Tuning a minibinder against a bacterial ABC transporter substrate-binding protein

Target sequence: MRTFVDQLDRELTIENPPKRIVSLVPSQTELLVDLQLENAICGVTKFCVHPPDLKKQKQVVGGTKQVNADKIAELGPDIILCNKEENTPEIVYELEKIAPVHVSDIKTIDDSLELIREYGEIFETREKASEIVRDIDDQRKDFLKFMEGKPE

Starting binder, 69 residues: SDVSSRYSRSFLEEAREELARPRLSLVRRHLMGGFGPDEAKELEARAESPEVKELARVYWAVLEEEARQ

Co-folded model of the target and the binder:
């Protein structure tokens, strides 16, 4: 039994590394694939565009501002992944009746790094998560250096 | 004036390549929640971190320049 705190300071309790993931945020779905968790994804939204064919392989459980809670419940997820800007508090409350819910809130690049590290802990993909974080730090530094070398 | 006019074409070409790198693209999508120039403009306006503001403004400019081509 492990307890985590999401980016809205909400607690969630997870017994085992989740094996049936419903991801309601396209960019977080992309992160799951990068963490080599594609086989654990059982539900996505219609706006999942990366990788290009994923939504053809997974159940589509929602759109822009709505989700199909009955369909999500039928999938039997052991975690549901949300974002503050894309998923209303009302949706989050409803989904908590089905499975633990993790809500992200990404305002800075460091918030994104925090999310990646936390997924590494939740899904026990720490080595890959660390690799992705290092790659982001490197690309972030390169971009900032590029900006410093070029006047407007 | 439009945002892309603040930068040279050669700057925007290099910026496009930097911003297209896979891991930076992932972080950018985490920040924007979308894919278009409206989302980049909105991120630039709401961001409080100078780093994020600058990233958003440059990406907005890249998208604007692409739309002209």
């Amino acid at each position: 039994m492990r307890t985590f705190v999401d980016q809205l300071d909400r607690e969630l309790t997870i017994e085992n590394p989740p094996k049936r993931i419903v991801s309601l945020v396209p960019s977080q779905t992309e992160l799951l694939v990068d963490l080599q968790l594609e086989n654990a994804i059982c539900g996505v939204t219609k706006f999942c565009v990366h990788p290009p064919d994923l939504k053809k392989q997974k159940q589509v459980v929602g759109g822009t501002k709505q989700v199909n809670a009955d369909k999500i419940a039928e999938l039997g997820p052991d975690i549901i992944l949300c974002n503050k800007e894309e998923n209303t508090p009302e949706i989050v409350y409803e989904l908590e009746k089905i499975a633990p819910v993790h809500v992200s809130d990404i305002k800075t690049i460091d918030d994104s790094l925090e999310l990646i590290r936390e997924y590494g802990e939740i899904f026990e993909t720490r080595e890959k998560a660390s690799e992705i974080v290092r790659d982001i730090d490197d690309q972030r530094k390169d971009f900032l250096k590029f900006m410093e070398g070029k006047p407007e | 004036s439009d945002v892309s006019s603040r930068y040279s074409r050669s700057f925007l070409e290099e910026a496009r390549e930097e911003l297209a790198r896979p891991r930076l693209s992932l972080v950018r999508r985490h920040l924007m929640g979308g894919f278009g120039p409206d989302e980049a403009k909105e991120l630039e306006a709401r961001a409080e971190s100078p780093e994020v503001k600058e990233l958003a403004r440059v990406y907005w400019a890249v998208l604007e320049e692409e739309a002209r081509q």

The site on this bacterial substrate-binding protein is mostly helical. One target stretch presents Gln139, Arg140 and Asp142 beside hydrophobic Phe143, Leu144, Phe146 and Met147, facing the binder's second and fifth helices. The binder's third helix reaches across to target Ile109, Ser112 and Ile136, and to acidic Glu30, Asp34 and Asp135.

All structures and outcomes here come from a structure prediction model, so real binding may differ. Each variant is built on, and compared with, the best design so far, called the incumbent.

1. Glu18→Arg reverses a charge in the binder's second helix, where the glutamate rests against target Phe146. The substitution is predicted to improve binding and is carried forward. Arginine keeps that contact, reaches target Phe143 and forms a salt bridge with target Asp142, although binder Arg23 loses a backbone hydrogen bond to target Gln139. Arginine probably suits the spot because its long stem can lie against aromatic rings while its tip pairs with the acid.

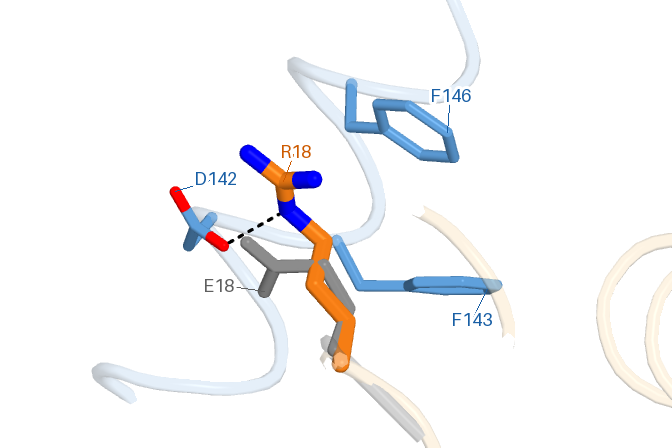
Glu18→Arg beside target Asp142, Phe143 and Phe146, with the old side chain in gray, the new one in orange and target residues in blue. Dashes in these pictures mark polar contacts in a single prediction; the discussion ignores those that don't recur across predictions.

2. Glu14→Leu + Ala15→Tyr changes two neighbors in the second helix, both touching target Phe146. This variant is expected to be a much weaker binder. The model cannot place it reliably on the target, so there are no new contacts to interpret. Tyrosine may be too bulky for the space alanine occupies, but the leucine could also be responsible.

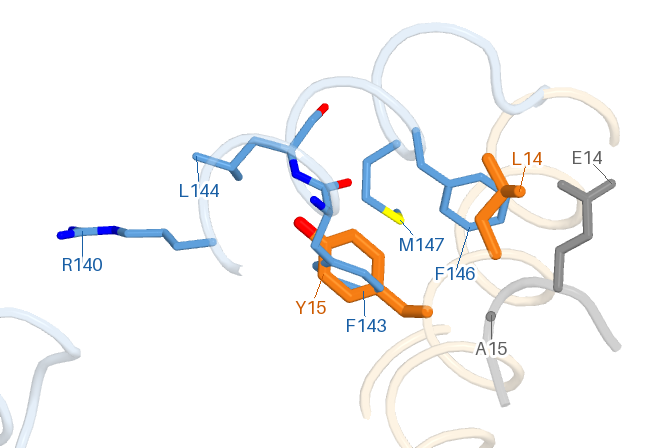
Glu14→Leu + Ala15→Tyr laid onto the earlier design's pose, near target Phe143, Phe146 and Met147.

3. Phe11→Tyr + Leu19→Met + Glu51→Met spans two helices. In the second, Phe11 contacts target Phe146, Met147 and Lys150, and Leu19 meets target Phe143. In the fifth, Glu51 lies against target Ile109, Arg140 and Leu144, forming a salt bridge with the arginine. Together, the substitutions are predicted to impair binding severely. Both methionines preserve the packing, but the salt bridge disappears, Tyr11 misses target Met147, and binder Val27 loses target Ser112. Any of these losses could contribute.

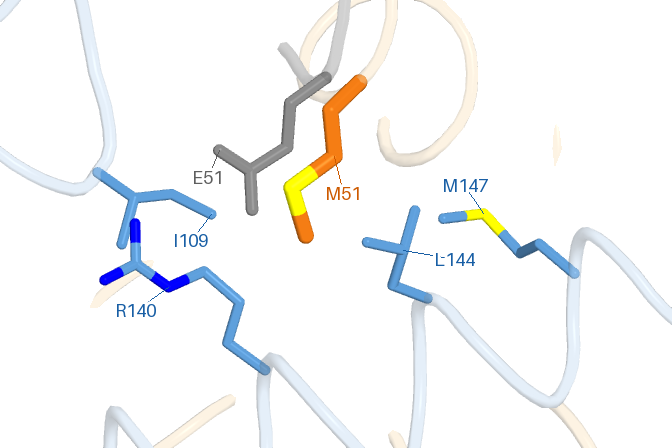
Glu51→Met among target Ile109, Arg140, Leu144 and Met147.

4. Phe11→Trp + Arg18→Tyr + Val58→Trp puts large aromatics at three positions. Phe11 and Arg18 share target Phe146, Arg18 pairs with target Asp142, and Val58, in the fifth helix, touches target Phe143 and Met147. The variant is predicted to bind far more weakly. Trp58 adds a contact with target Phe146, but Trp11 trades all its former partners for target Gly149, and Tyr18 touches Asp142 without a salt bridge. The extra bulk seems a poor exchange for the original fit and charge pairing.

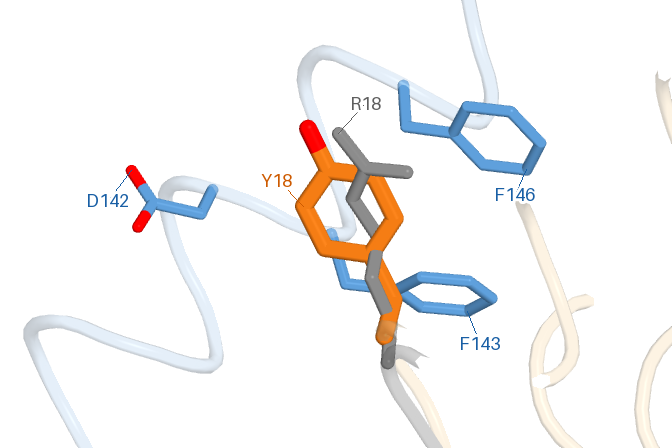
Arg18→Tyr next to target Asp142, Phe143 and Phe146.

5. Ala20→Ser adds a hydroxyl at a second-helix position with no lasting target contact. Predicted binding is essentially unchanged, and the incumbent stays. Serine finds no partner either, which probably explains the indifference.

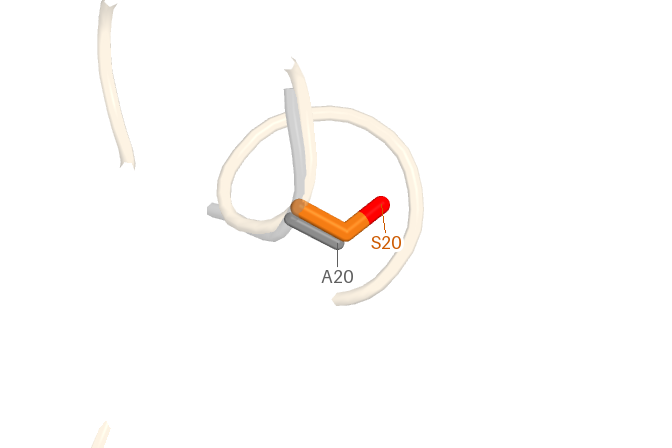
Ala20→Ser, with no target residue close enough to draw.

6. Tyr7→Ala + Glu51→Val + Val52→Tyr alters a loop and the fifth helix. Tyr7 only grazes target Lys150 and Pro151, Glu51 pairs with target Arg140, and Val52 brushes target Lys107, Thr108 and Ile109. A much weaker binder is expected from this combination. No dependable bound arrangement emerges. Removing the charge pair or crowding position 52 are plausible causes, though neither can be separated from the loss of Tyr7.

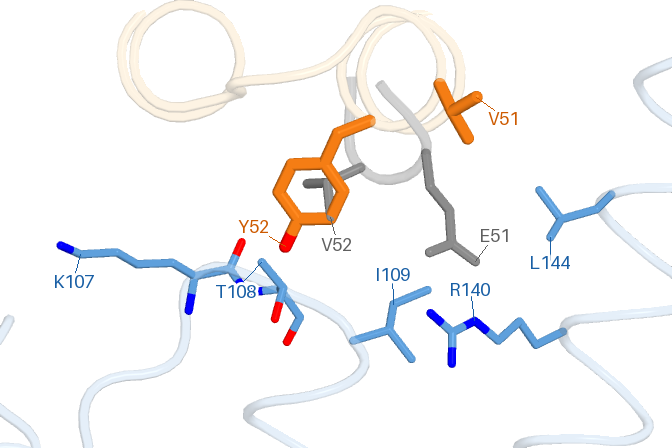
Glu51→Val + Val52→Tyr laid onto the earlier design's pose, beside target Lys107, Thr108, Ile109, Arg140 and Leu144.

7. Leu26→Ile + Glu51→Asp makes two chemically conservative swaps. Leu26, in the third helix, sits against target Glu30 and Leu31, while Glu51 reaches target Ile109, Arg140 and Leu144. The pair is predicted to impair binding greatly. Ile26 makes only glancing contacts, Asp51 keeps just Leu144, and binder Arg23 loses its salt bridge to target Asp34. Aspartate has the same charge as glutamate but is apparently too short to reach Arg140, and isoleucine's different branching may fit less well.

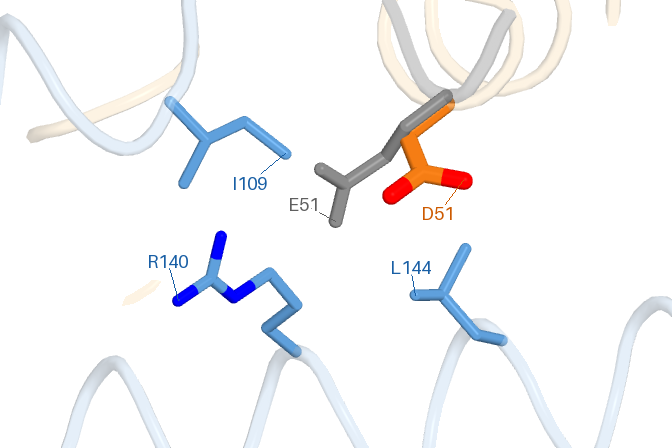
Glu51→Asp near target Ile109, Arg140 and Leu144.

8. Arg28→Val removes a charge from a third-helix position that makes no consistent contact with the target. The variant is predicted to bind about as tightly as the incumbent and is not adopted. Valine also stays clear of the target, suggesting that this side chain matters little to the interface.

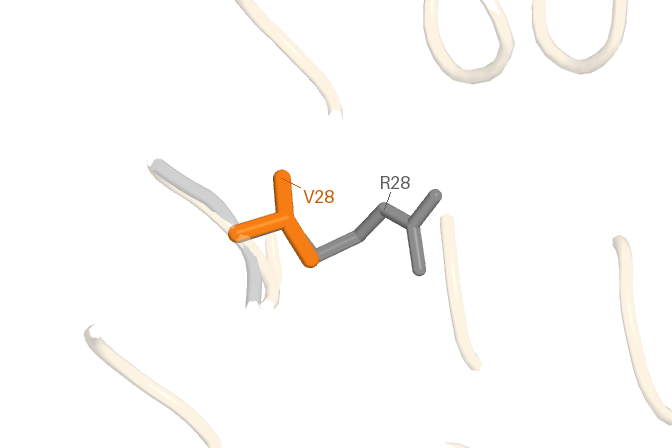
Arg28→Val, with no target residue within drawing range.

9. Phe11→Ile + Leu19→Ala shrinks two hydrophobic residues in the second helix. Phe11 touches target Phe146, Met147 and Lys150, and Leu19 touches target Phe143. The result is expected to be a weaker binder. Ile11 falls short of Met147, and Ala19 no longer holds any contact. Binder Arg18 and Leu24 also come away from Phe143. Although binder Tyr7 picks up Met147, thinner coverage of this hydrophobic patch is a likely cost.

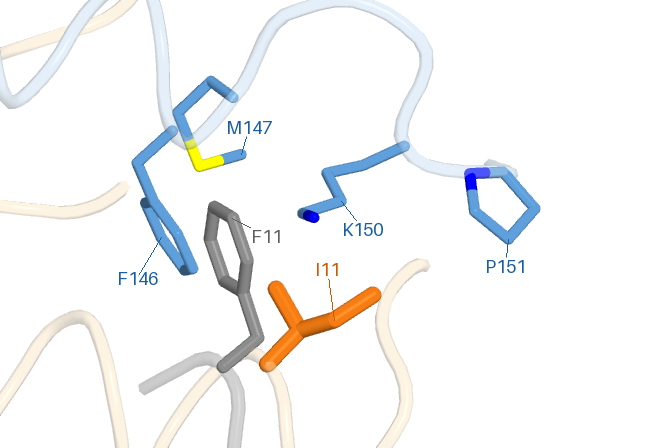
Phe11→Ile with the old binder laid onto the new pose, near target Phe146, Met147, Lys150 and Pro151.

10. Phe11→Tyr + Glu51→Ile replaces the ring that contacts target Met147 and the acid that pairs with target Arg140. This variant is predicted to bind more weakly. Tyr11 again misses Met147, while Ile51 touches target Arg140 and Leu144 but loses target Ile109 and cannot form a salt bridge. The shared losses with variant 3 suggest that these interactions matter, without showing which matters more.

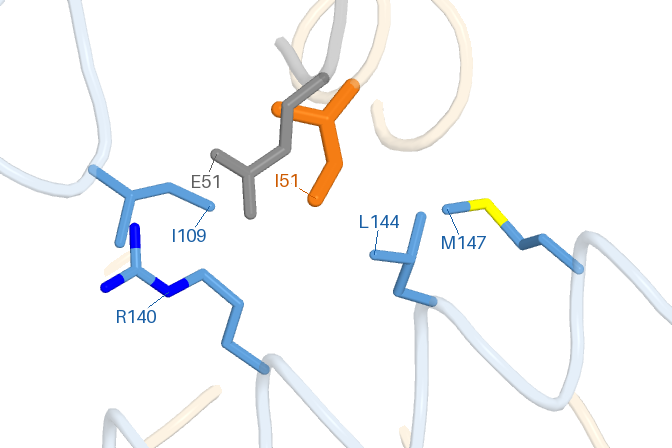
Glu51→Ile beside target Ile109, Arg140, Leu144 and Met147.

11. Phe35→Met + Glu54→Leu changes a loop residue with no stable target contact and a fifth-helix residue resting on target Met147. The combination is predicted to improve binding and becomes the incumbent. Leu54 touches both target Phe143 and Met147, while Met35 stays off the interface. Binder Leu55 loses Phe143, and Glu51 loses some packing. Replacing a charge with a hydrophobic side chain on this nonpolar patch is the likeliest explanation, though Met35 may help indirectly.

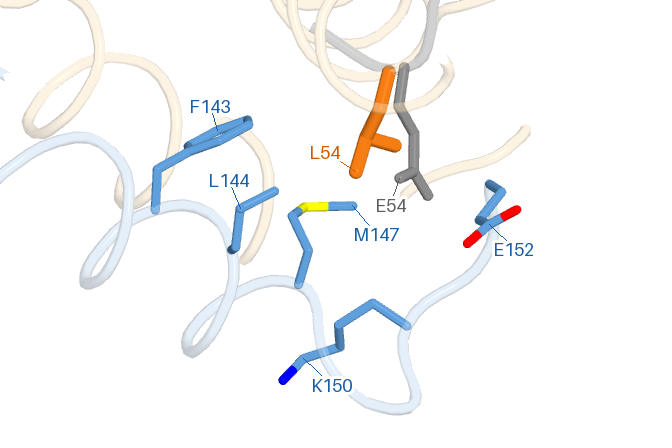
Glu54→Leu with target Phe143, Leu144, Met147, Lys150 and Glu152.

12. Arg6→Glu + Val52→Ile + Val58→Thr affects the first and fifth helices. Arg6 skims target Pro151 and Glu152, Val52 meets target Thr108, and Val58 meets target Phe143 and Met147. Much weaker binding is predicted. Glu6 makes no lasting contact, Ile52 adds target Ile109, and Thr58 keeps both partners. Elsewhere, binder Ala15 loses target Phe146, and binder His30 loses packing against target Ser112. A hydroxyl on the hydrophobic patch may be unfavorable, but the contacts do not readily explain so large a drop.

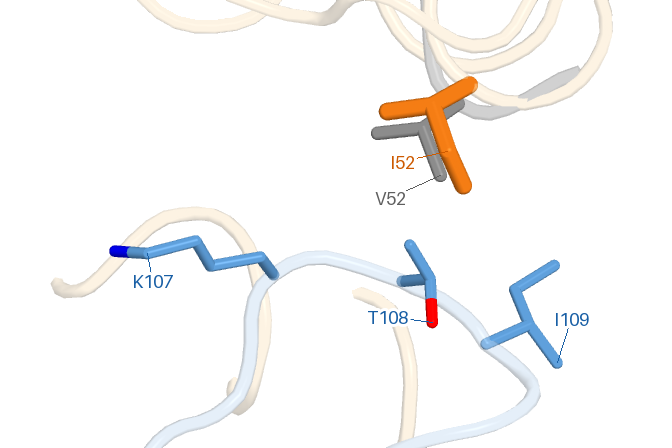
Val52→Ile near target Lys107, Thr108 and Ile109.

13. Arg6→Tyr + Arg18→Asn removes two positive charges. Arg6 lightly touches target Pro151 and Glu152, while Arg18 pairs with target Asp142 and lies on target Phe146. These substitutions are predicted to impair binding. Tyr6 has no steady partner, and the short, neutral Asn18 retains only Phe146. The missing salt bridge is the probable cause, consistent with variant 1, although position 6 may contribute.

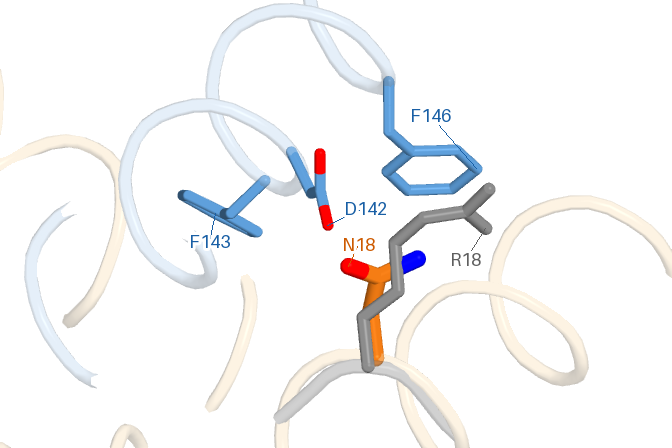
Arg18→Asn beside target Asp142, Phe143 and Phe146.

14. Leu26→Glu introduces an acid where the third helix rests against target Glu30 and Leu31. The variant is expected to be a weaker binder. Glu26 loses both contacts and sits close to target Asp34. Lost packing and repulsion between like charges probably combine, and this time only one substitution is involved.

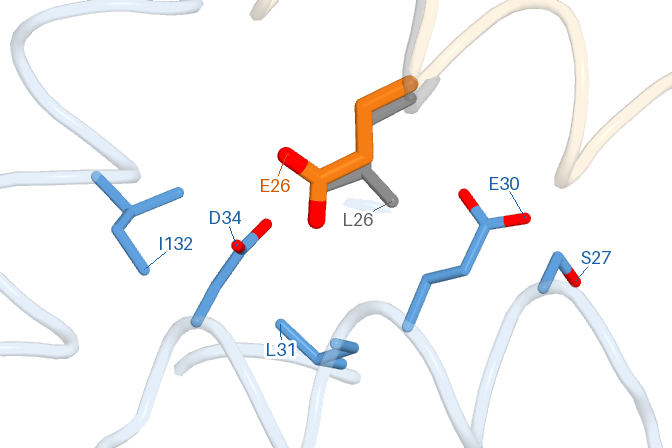
Leu26→Glu among target Ser27, Glu30, Leu31, Asp34 and Ile132.

15. Ser5→Glu + Leu43→Phe + Val58→Ala changes the first, fourth and fifth helices. Of the old residues, only Val58 consistently contacts the target, at Phe143 and Met147. The variant is predicted to bind more tightly, and all three substitutions are kept. Ala58 retains both partners, while Glu5 and Phe43 remain off the interface. Binder Leu55 regains target Phe143 and Glu51 regains target Leu144, though Leu19 loses Phe143. A smaller residue may let the fifth helix settle better, but the other two substitutions could act through the binder's own fold.

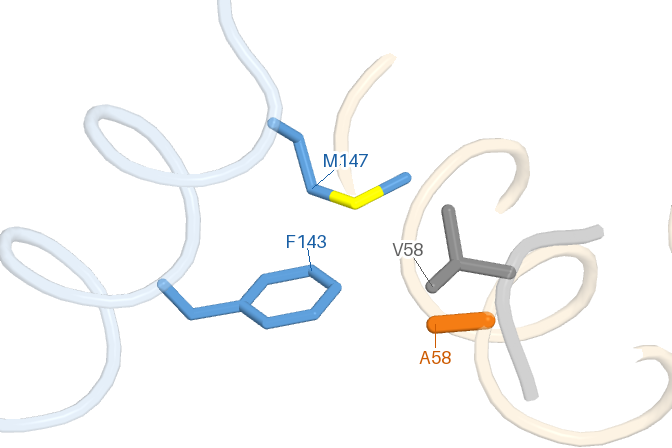
Val58→Ala facing target Phe143 and Met147.

16. Arg21→Tyr + Leu55→Val alters a loop residue that touches target Gln139 and pairs with target Asp142, along with a fifth-helix residue on target Phe143. Binding is predicted to weaken, so the incumbent stands. Tyr21 keeps Gln139 but loses the salt bridge, and Val55 still reaches Phe143. The lost charge pair is the more visible explanation, though the smaller valine may also pack less well.

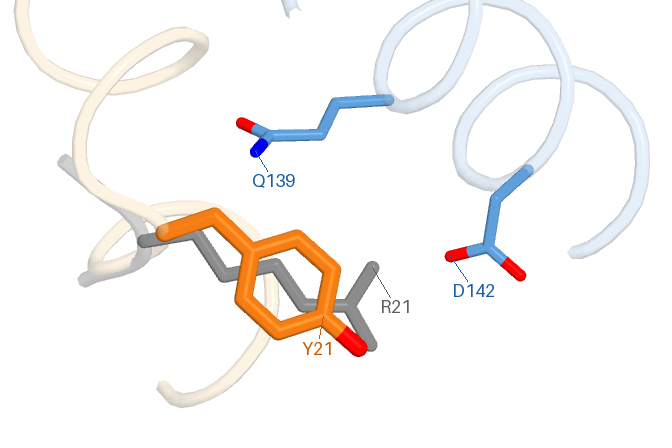
Arg21→Tyr next to target Gln139 and Asp142.

The best design is variant 15, which carries Ser5→Glu + Glu18→Arg + Phe35→Met + Leu43→Phe + Glu54→Leu + Val58→Ala. It is predicted to bind far more tightly than the starting binder, with a confidently modelled interface.

Final sequence: SDVSERYSRSFLEEARERLARPRLSLVRRHLMGGMGPDEAKEFEARAESPEVKLLARAYWAVLEEEARQ

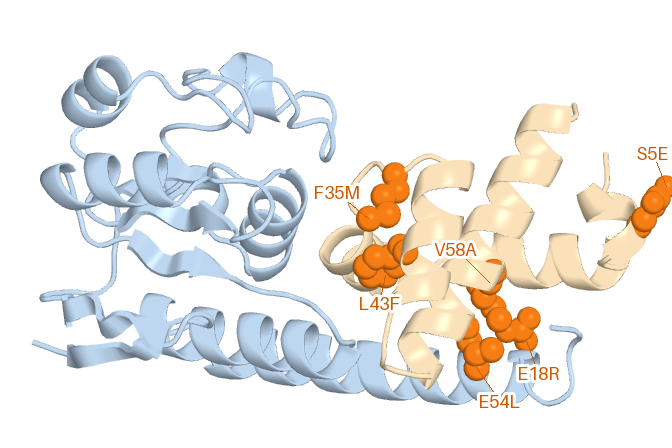
The whole final complex, with the target in pale blue, the binder in pale orange and the side chains that differ from the start as orange spheres.

The predictions favor a binder that covers target Phe143, Phe146 and Met147 with well-fitted hydrophobic side chains: phenylalanine at binder position 11, leucines at 24, 54 and 55, and small alanines at 15 and 58. Around that patch, they favor long, complementary charges, with binder Arg18 and Arg21 pairing with target Asp142, and binder Glu51 with target Arg140. Of these preferences, only Arg18 is supported by a substitution made alone.

In the third helix, the predictions favor leucine at 26. Its neighbors are never varied but hold much of the modelled interface. Binder Arg23 pairs with target Asp34 and Asp135, and Arg29 with target Glu30. Binder Val27 and Leu31 supply hydrophobic packing around target Ile106 to Ile109, and His30 hydrogen-bonds to target Ser112. Binder positions 20 and 28 tolerate the substitutions tried.

The predictions argue against an acid at binder position 26. With less certainty, since the substitutions come in groups, they also discourage replacing Phe11, putting large aromatics at 15, 52 or 58, shortening or neutralizing Glu51, and giving up either arginine that faces target Asp142.